User: What is the target, and where does the binder sit?

Expert: It is a PAC2 family protein from Halobacteria, possibly a single domain. The site combines a long helix near the target's C-terminus with neighbouring loops and shorter helical stretches.

User: Here is the target: MTDDISLEIETADPPETNLVVAFPGPGMGAISANQYLIEQLGLEETGHVRAEGLAAVTPFADGRPYHHTRLFTSESLECTLLTSELPIPTHLTEPFGRILLEWVEDNGVDEVTVLTTMPTLASDDLFYVASEDYYDRRLADRSESLSLSPLTGGFFTGVNASLTSRAIDTDLRVGVLATAVERPHVLDGDAALRLVEGLQEIYEFDVDTDELRQFADRTRDHYRELVEQVEAQTRAQQRPAVEDRGFM

And the starting minibinder, of 66 residues: MSNFFKTDRFAMIVPVETDKGEDLAIIYFYKGDDGKPKLAVETVSNDEELAKKVIKETLDEIKESV

Predicted structure:
């Protein structure tokens, strides 16, 4: 009868005061950036989101299942990274945002950095939308070194709207770090790289980005080669060659 | 923790609009045993025609991006 959603955020330890969030979006740049940092810094999962009413999807890697939405905490960076591999259905974005913000406020999180990608951006620079206190704390001294520009206008939707809207009238510091994507429906490793480089400056840490650059190169090569293969097979035959259902 | 960024296999979940509302597609990129790139799509609803549509749209997007 109703599309009820029940969300609980379960953590073994309290989060750090700075939260970096990434949700699925164009080019998967935001979640790829957080995932790269998690792997490069060797962070362990410290929490997850349990959800009822969402599609039954369980990610796995290397023979191990894991929660679709997880938290990883770095005491040394004073950051907790939230990464989600499950897109939130449009009608559930408002209740999800509300529950996340309640958890933020109840658990001593003072600052949220939102990673995002926007296919409407014409430049591959980094862009921001931030509350004044976030800007003063994190961006004012770094805008020239990052080639950072404010987004001149627009609208956020979904969970990003909830997070940014909360900063208007509260003490929560919120900043959005945004970059362009070329191909919104496939992985864009270059967008992820730009977001990682932005976080390195904002939170003053270093990670080796060579593996992410190589990943971006391999995905571009994969896409190019795939299209060439399909086009060659289409000219020789009338059937698409890419309908392969033996996966999994 | 897996070494996601070193493998030649990756996947993503994207929302897809249908006549019945939103569905989810899982898009896989991998190399076959012959070394050739492959693309596969599943939908959470197990809708074969939707999966074929997503494959076509994904390839079209890649081609348009040159």
């Amino acid at each position: 009868m109703t599309d009820d959603i029940s969300l609980e955020i379960e953590t073994a330890d309290p989060p750090e005061t700075n939260l970096v969030v990434a949700f699925p979006g164009p080019g998967m740049g935001a979640i790829s950036a957080n995932q790269y940092l998690i792997e490069q810094l060797g962070l362990e999962e410290t929490g997850h989101v349990r959800a009822e009413g969402l599609a039954a999807v369980t990610p796995f890697a290397d023979g191990r299942p894991y929660h679709h939405t997880r938290l990883f905490t770095s005491e040394s960076l004073e950051c907790t990274l939230l990464t989600s591999e499950l897109p939130i259905p449009t009608h559930l974005t408002e209740p999800f945002g509300r529950i996340l913000l309640e958890w933020v406020e109840d658990n001593g999180v003072d600052e949220v950095t939102v990673l995002t990608t926007m296919p409407t951006l014409a430049s591959d620079d980094l862009f921001y939308v931030a509350s004044e206190d976030y800007y003063d704390r994190r961006l004012a001294d770094r805008s020239e070194s990052l080639s950072l520009s404010p987004l001149t206008g627009g609208f956020f939707t979904g969970v990003n709207a909830s997070l940014t809207s909360r900063a208007i009238d509260t003490d929560l510091r919120v900043g959005v770090l945004a970059t362009a994507v070329e191909r919104p429906h496939v992985l864009d490793g270059d967008a992820a790289l730009r977001l990682v480089e932005g976080l390195q400056e904002i939170y003053e840490f270093d990670v080796d980005t060579d593996e992410l650059r190589q990943f971006a190169d391999r995905t571009r090569d994969h896409y190019r080669e795939l299209v060439e293969q399909v086009e060659a097979q289409t000219r020789a035959q009338q059937r698409p060659a890419v309908e392969d259902r033996g996966f999994m | 923790m897996s070494n996601f960024f070193k493998t030649d296999r990756f996947a993503m979940i994207v929302p897809v609009e249908t006549d019945k509302g939103e569905d989810l597609a899982i898009i896989y990129f991998y190399k076959g045993d012959d070394g050739k790139p492959k693309l596969a799509v599943e939908t959470v609803s197990n809708d074969e025609e939707l999966a074929k549509k997503v494959i076509k749209e994904t390839l079209d997007e890649i081609k348009e991006s040159v």

What kind of evidence is there?

Expert: All structures and outcomes are computed predictions, with no binding measured. Each step modifies the reference, the best design so far, and is compared with it.

User: What does Phe10Tyr do in the binder's first strand?

Expert: It is predicted to bind better and becomes the reference. Phenylalanine rests against target Leu187, Thr219 and Tyr223. Tyrosine stays against Leu187 and hydrogen-bonds to its backbone and to Tyr223, suggesting that this spot suits a ring with a polar tip.

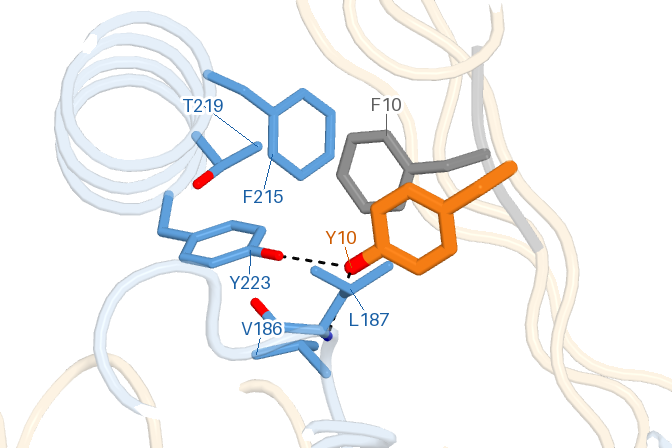
Phe10Tyr, with the old side chain gray, the new one orange, and target residues including Leu187 and Tyr223 blue. Throughout, dashed lines are the polar contacts of just the one model drawn; the discussion ignores those that don't recur across predictions.

User: And Lys36Ala, in the third strand?

Expert: That scores below the reference, so lysine stays. Its long side chain lies against target Gln229, which alanine hardly reaches. Binder Asp8 also loses its salt bridge to target Arg218, so the cost may be partly indirect.

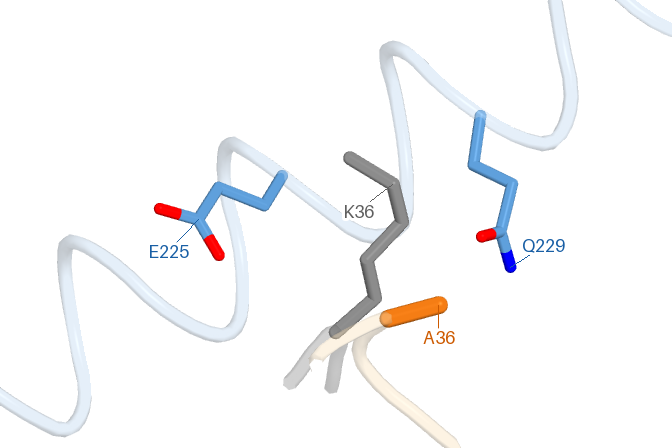
Lys36Ala beside target Glu225 and Gln229.

User: What about Glu61Gln, in the binder's helix?

Expert: This is a predicted gain, carried forward. Both residues hydrogen-bond to the backbone of target His185, though glutamine gives up the bond to its side chain and shifts from target Pro184 to Arg183. A neutral amide may be easier to bury here. Meanwhile, binder Tyr10 trades its hydrogen bonds for one to target His222.

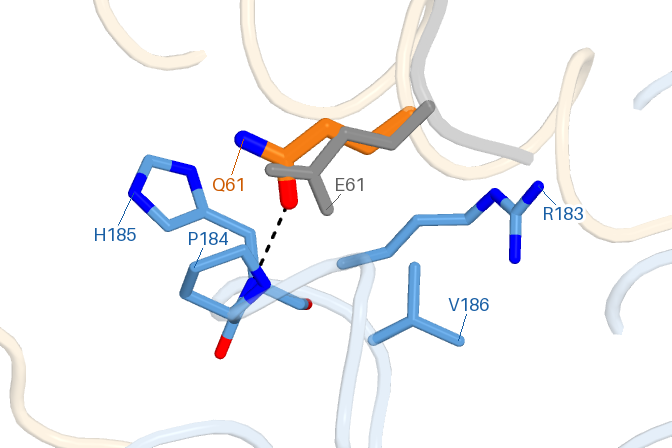
Glu61Gln with target Arg183, Pro184 and His185.

User: How does the loop substitution Val44Ile fare?

Expert: It is predicted to be neutral, and valine remains. Either residue only grazes target Val57, so the extra carbon apparently has little to do.

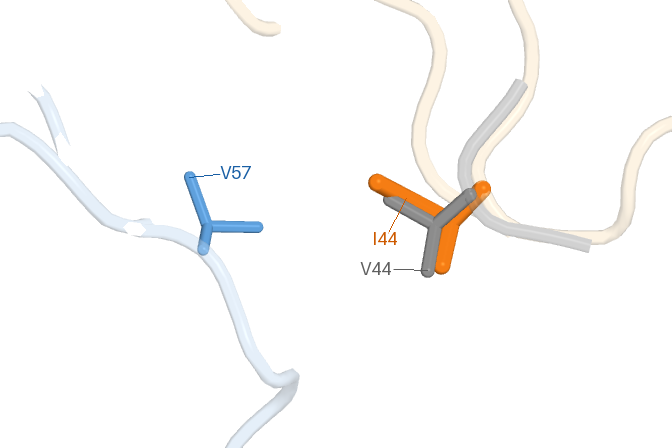
Val44Ile near target Val57.

User: What happens with Asp8Ala/Ile27Val/Val44Ala?

Expert: The result is a large predicted loss, and the set is dropped. Loop residue 8 leaves target His222, second-strand residue 27 nearly loses target His185, and residue 44 gives up its faint contact. Shortening these side chains probably removes support, but their effects cannot be separated.

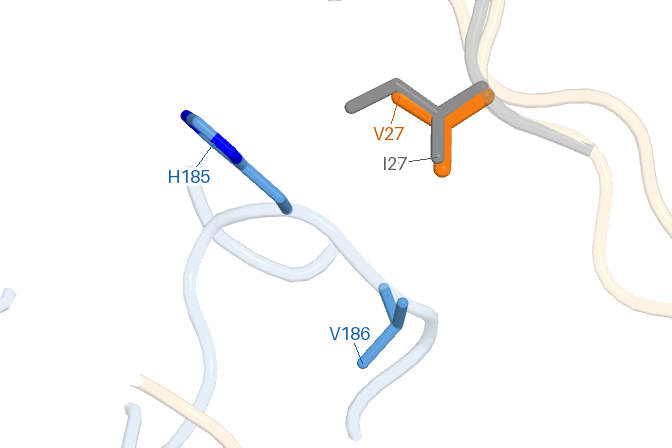
Ile27Val beside target His185 and Val186.

User: And Gln61His?

Expert: Histidine underperforms in silico, so glutamine stays. It hydrogen-bonds to the side chain of target His185, but loses the backbone bond and the contact with target Arg183. Perhaps the rigid ring cannot reach the backbone as glutamine and glutamate do.

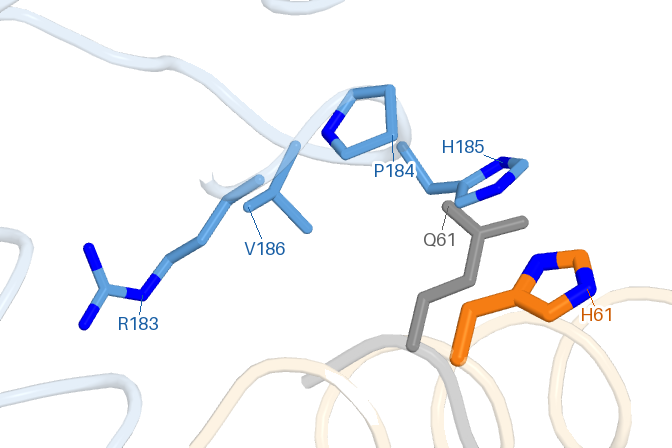
Gln61His with target Arg183 through Val186.

User: What does Ser65Ile do at the end of the helix?

Expert: It scores level with the reference and is not kept. Both side chains touch target Arg183, and added hydrophobic bulk brings no evident advantage.

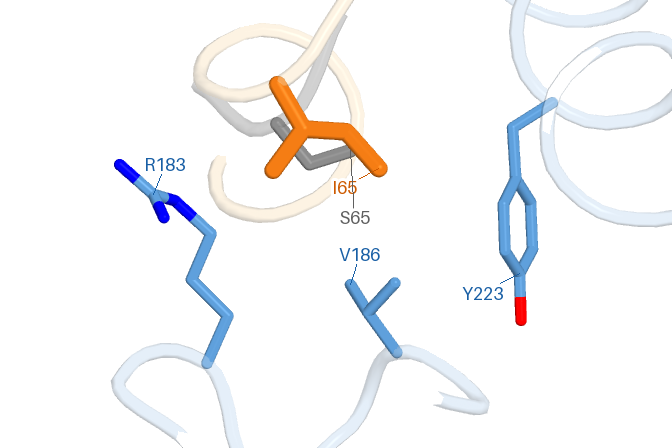
Ser65Ile near target Arg183, Val186 and Tyr223.

User: How about Met12Ile/Pro37Thr/Gln61Tyr?

Expert: This step is predicted to be deleterious and is discarded. In the first strand, flexible Met12 spans target Gly27, Met28 and His185 through Leu187, whereas branched isoleucine retains only Met28 and Val186. Binder Tyr61 loses the bond to the His185 backbone, while Thr37, in the third strand, gains one to target Glu225. No single substitution can be blamed.

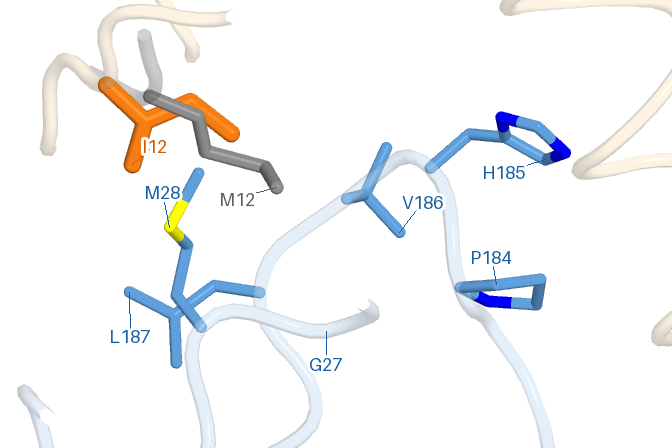
Met12Ile among target Gly27, Met28 and Pro184 through Leu187.

User: And Lys6Trp/Leu24Phe/Glu57Arg?

Expert: Together they score far below the reference, which stands. Binder Phe24, in the second strand, adds target Pro89 to its Pro87 contact, and the helix's Arg57 settles against target His185. However, binder loop residue 6 leaves target Glu211, and neighbouring Phe4 and Phe5 lose contacts. Disturbing that loop may outweigh the additions.

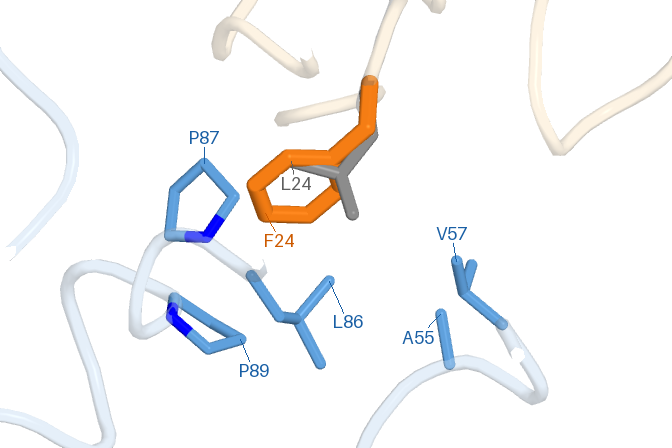
Leu24Phe near target Val57, Pro87 and Pro89.

User: What does Asp8Asn change?

Expert: Predicted binding is about the same, so aspartate stays. Both residues lie against target His222, suggesting that the charge is dispensable.

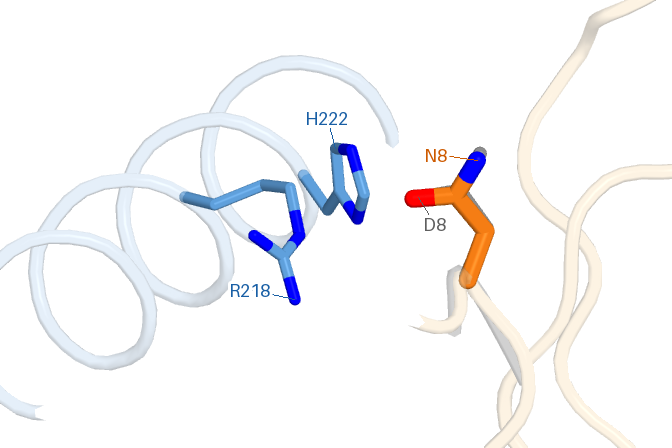
Asp8Asn with target Arg218 and His222.

User: What about Val14Thr, in the first strand?

Expert: It is predicted to bind much worse and is rejected. Valine sits against target His185, while threonine loses that contact and merely brushes target Pro87. Binder Phe4 and Tyr10 also part from target Phe215. As valine and threonine are similar in size, a poorly accommodated hydroxyl is a plausible cause.

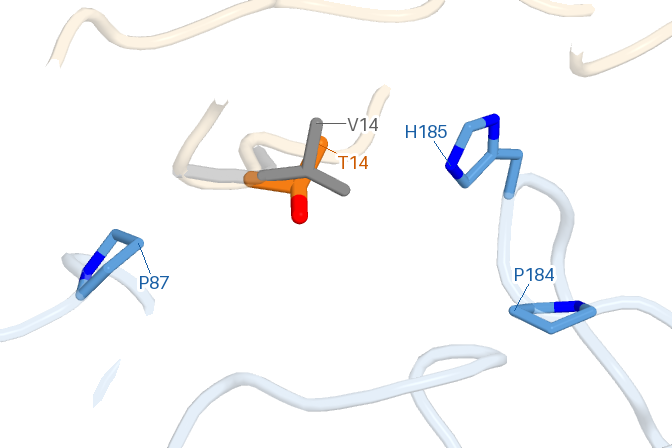
Val14Thr near target Pro87, Pro184 and His185.

User: And Phe4Val, in the N-terminal loop?

Expert: There is no appreciable predicted change, and phenylalanine remains. Valine still reaches target Phe215, so this contact seems not to require a ring.

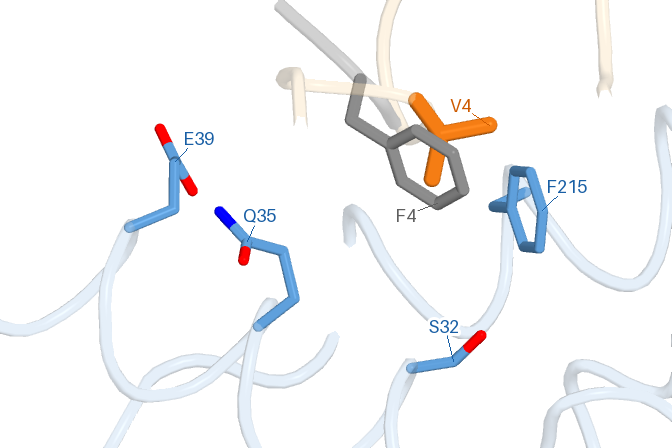
Phe4Val with target Gln35, Glu39 and Phe215.

User: How does Val14Leu compare?

Expert: It roughly matches the reference in silico, which keeps valine. Leucine preserves the contact with target His185. Taken with threonine, this suggests that nonpolar character matters more here than exact size.

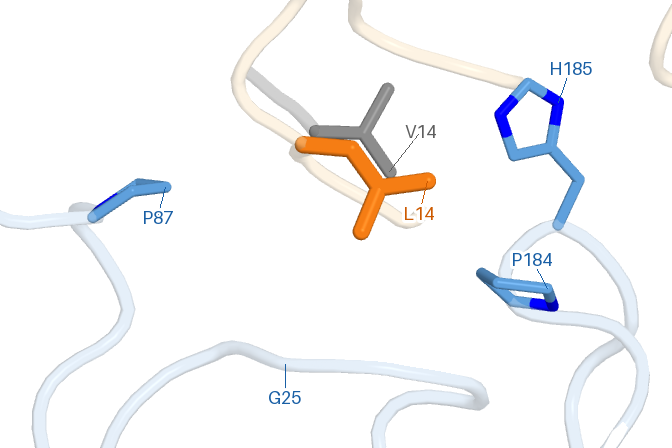
Val14Leu near target Pro87, Pro184 and His185.

User: What comes of Lys6Arg/Gln61Glu/Glu64Lys?

Expert: It underperforms by a wide margin in silico and is set aside. Binder Arg6 gains a salt bridge to target Glu211, but reversing the charge at helix position 64 removes one to target Arg183, and lysine may repel that arginine. Position 61 also returns to the less favored glutamate. Both helix substitutions could contribute.

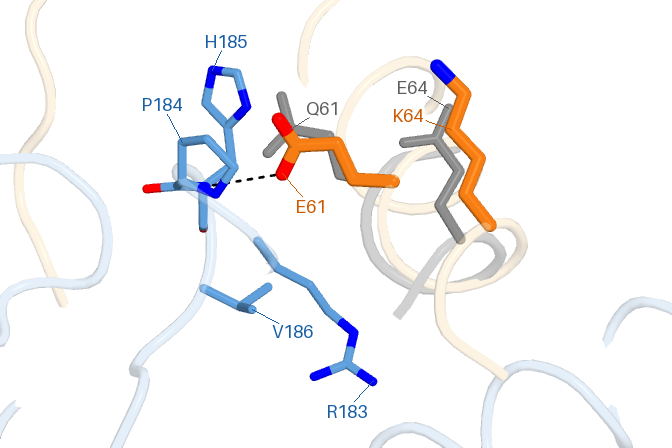
Gln61Glu/Glu64Lys with target Arg183 through Val186.

User: And Asn3Gly/Pro37Met/Ser65Ala?

Expert: This combination scores above the reference and replaces it. Binder Gly3 makes a backbone hydrogen bond to target Glu39, which asparagine scarcely met. Binder Met37 keeps proline's contacts with target Glu225 and Leu226 and its backbone bond to Gln229, while adding His222. Binder Ala65, like serine, touches target Arg183. Elsewhere, binder Met1 gains target Met28, Ile31 and Gln35. The credit cannot be divided among the substitutions.

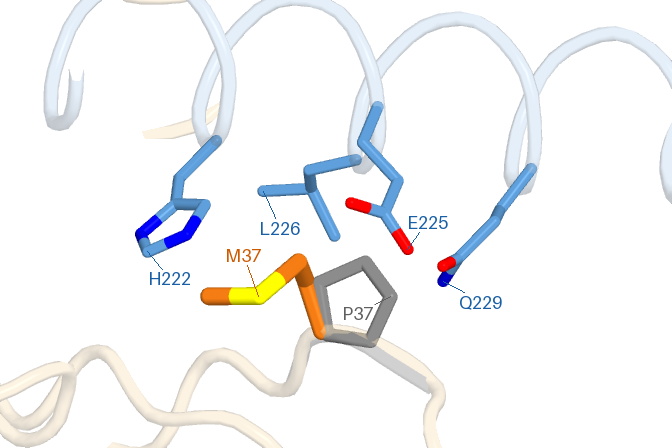
Pro37Met beside target His222, Glu225, Leu226 and Gln229.

User: Which design is best overall?

Expert: The one carrying Asn3Gly/Phe10Tyr/Pro37Met/Glu61Gln/Ser65Ala, which is predicted to bind far better than the start, with a confidently modelled interface.

Its sequence is: MSGFFKTDRYAMIVPVETDKGEDLAIIYFYKGDDGKMKLAVETVSNDEELAKKVIKETLDQIKEAV

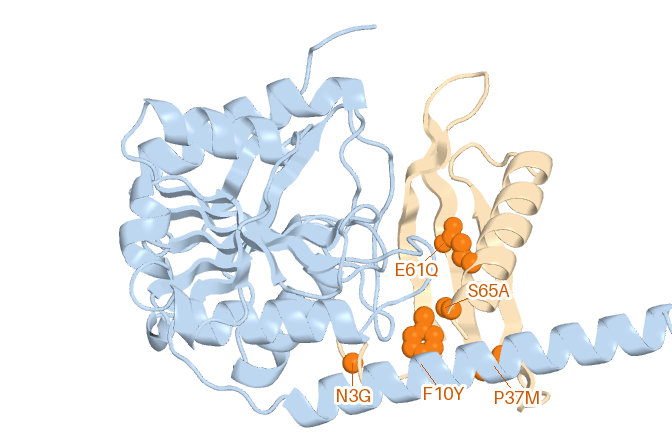
The final complex, with the target pale blue, the binder pale orange, and side chains that differ from the start as orange spheres.

User: So what does this target want from a binder?

Expert: Along the target's long helix, the predictions favor large, mostly nonpolar side chains: binder Phe5 against target Tyr36, Leu212 and Phe215, and binder Phe29 and Met37 around target His222 and Leu226. Those phenylalanines are never varied, and Met37 arrives together with Gly3 and Ala65, so their roles are inferred from contacts. At binder position 10, tyrosine is preferred to phenylalanine.

Around target His185, the favored binder residues are glutamine at 61 and nonpolar valine or leucine at 14. Combined steps suggest, less firmly, keeping binder Lys6, Met12, Ile27 and an acidic residue at 64, facing target Arg183. Binder positions 4, 8, 44 and 65 tolerate the single substitutions tried. The predictions argue against threonine at 14, histidine or glutamate at 61, and trimming binder Lys36 to alanine.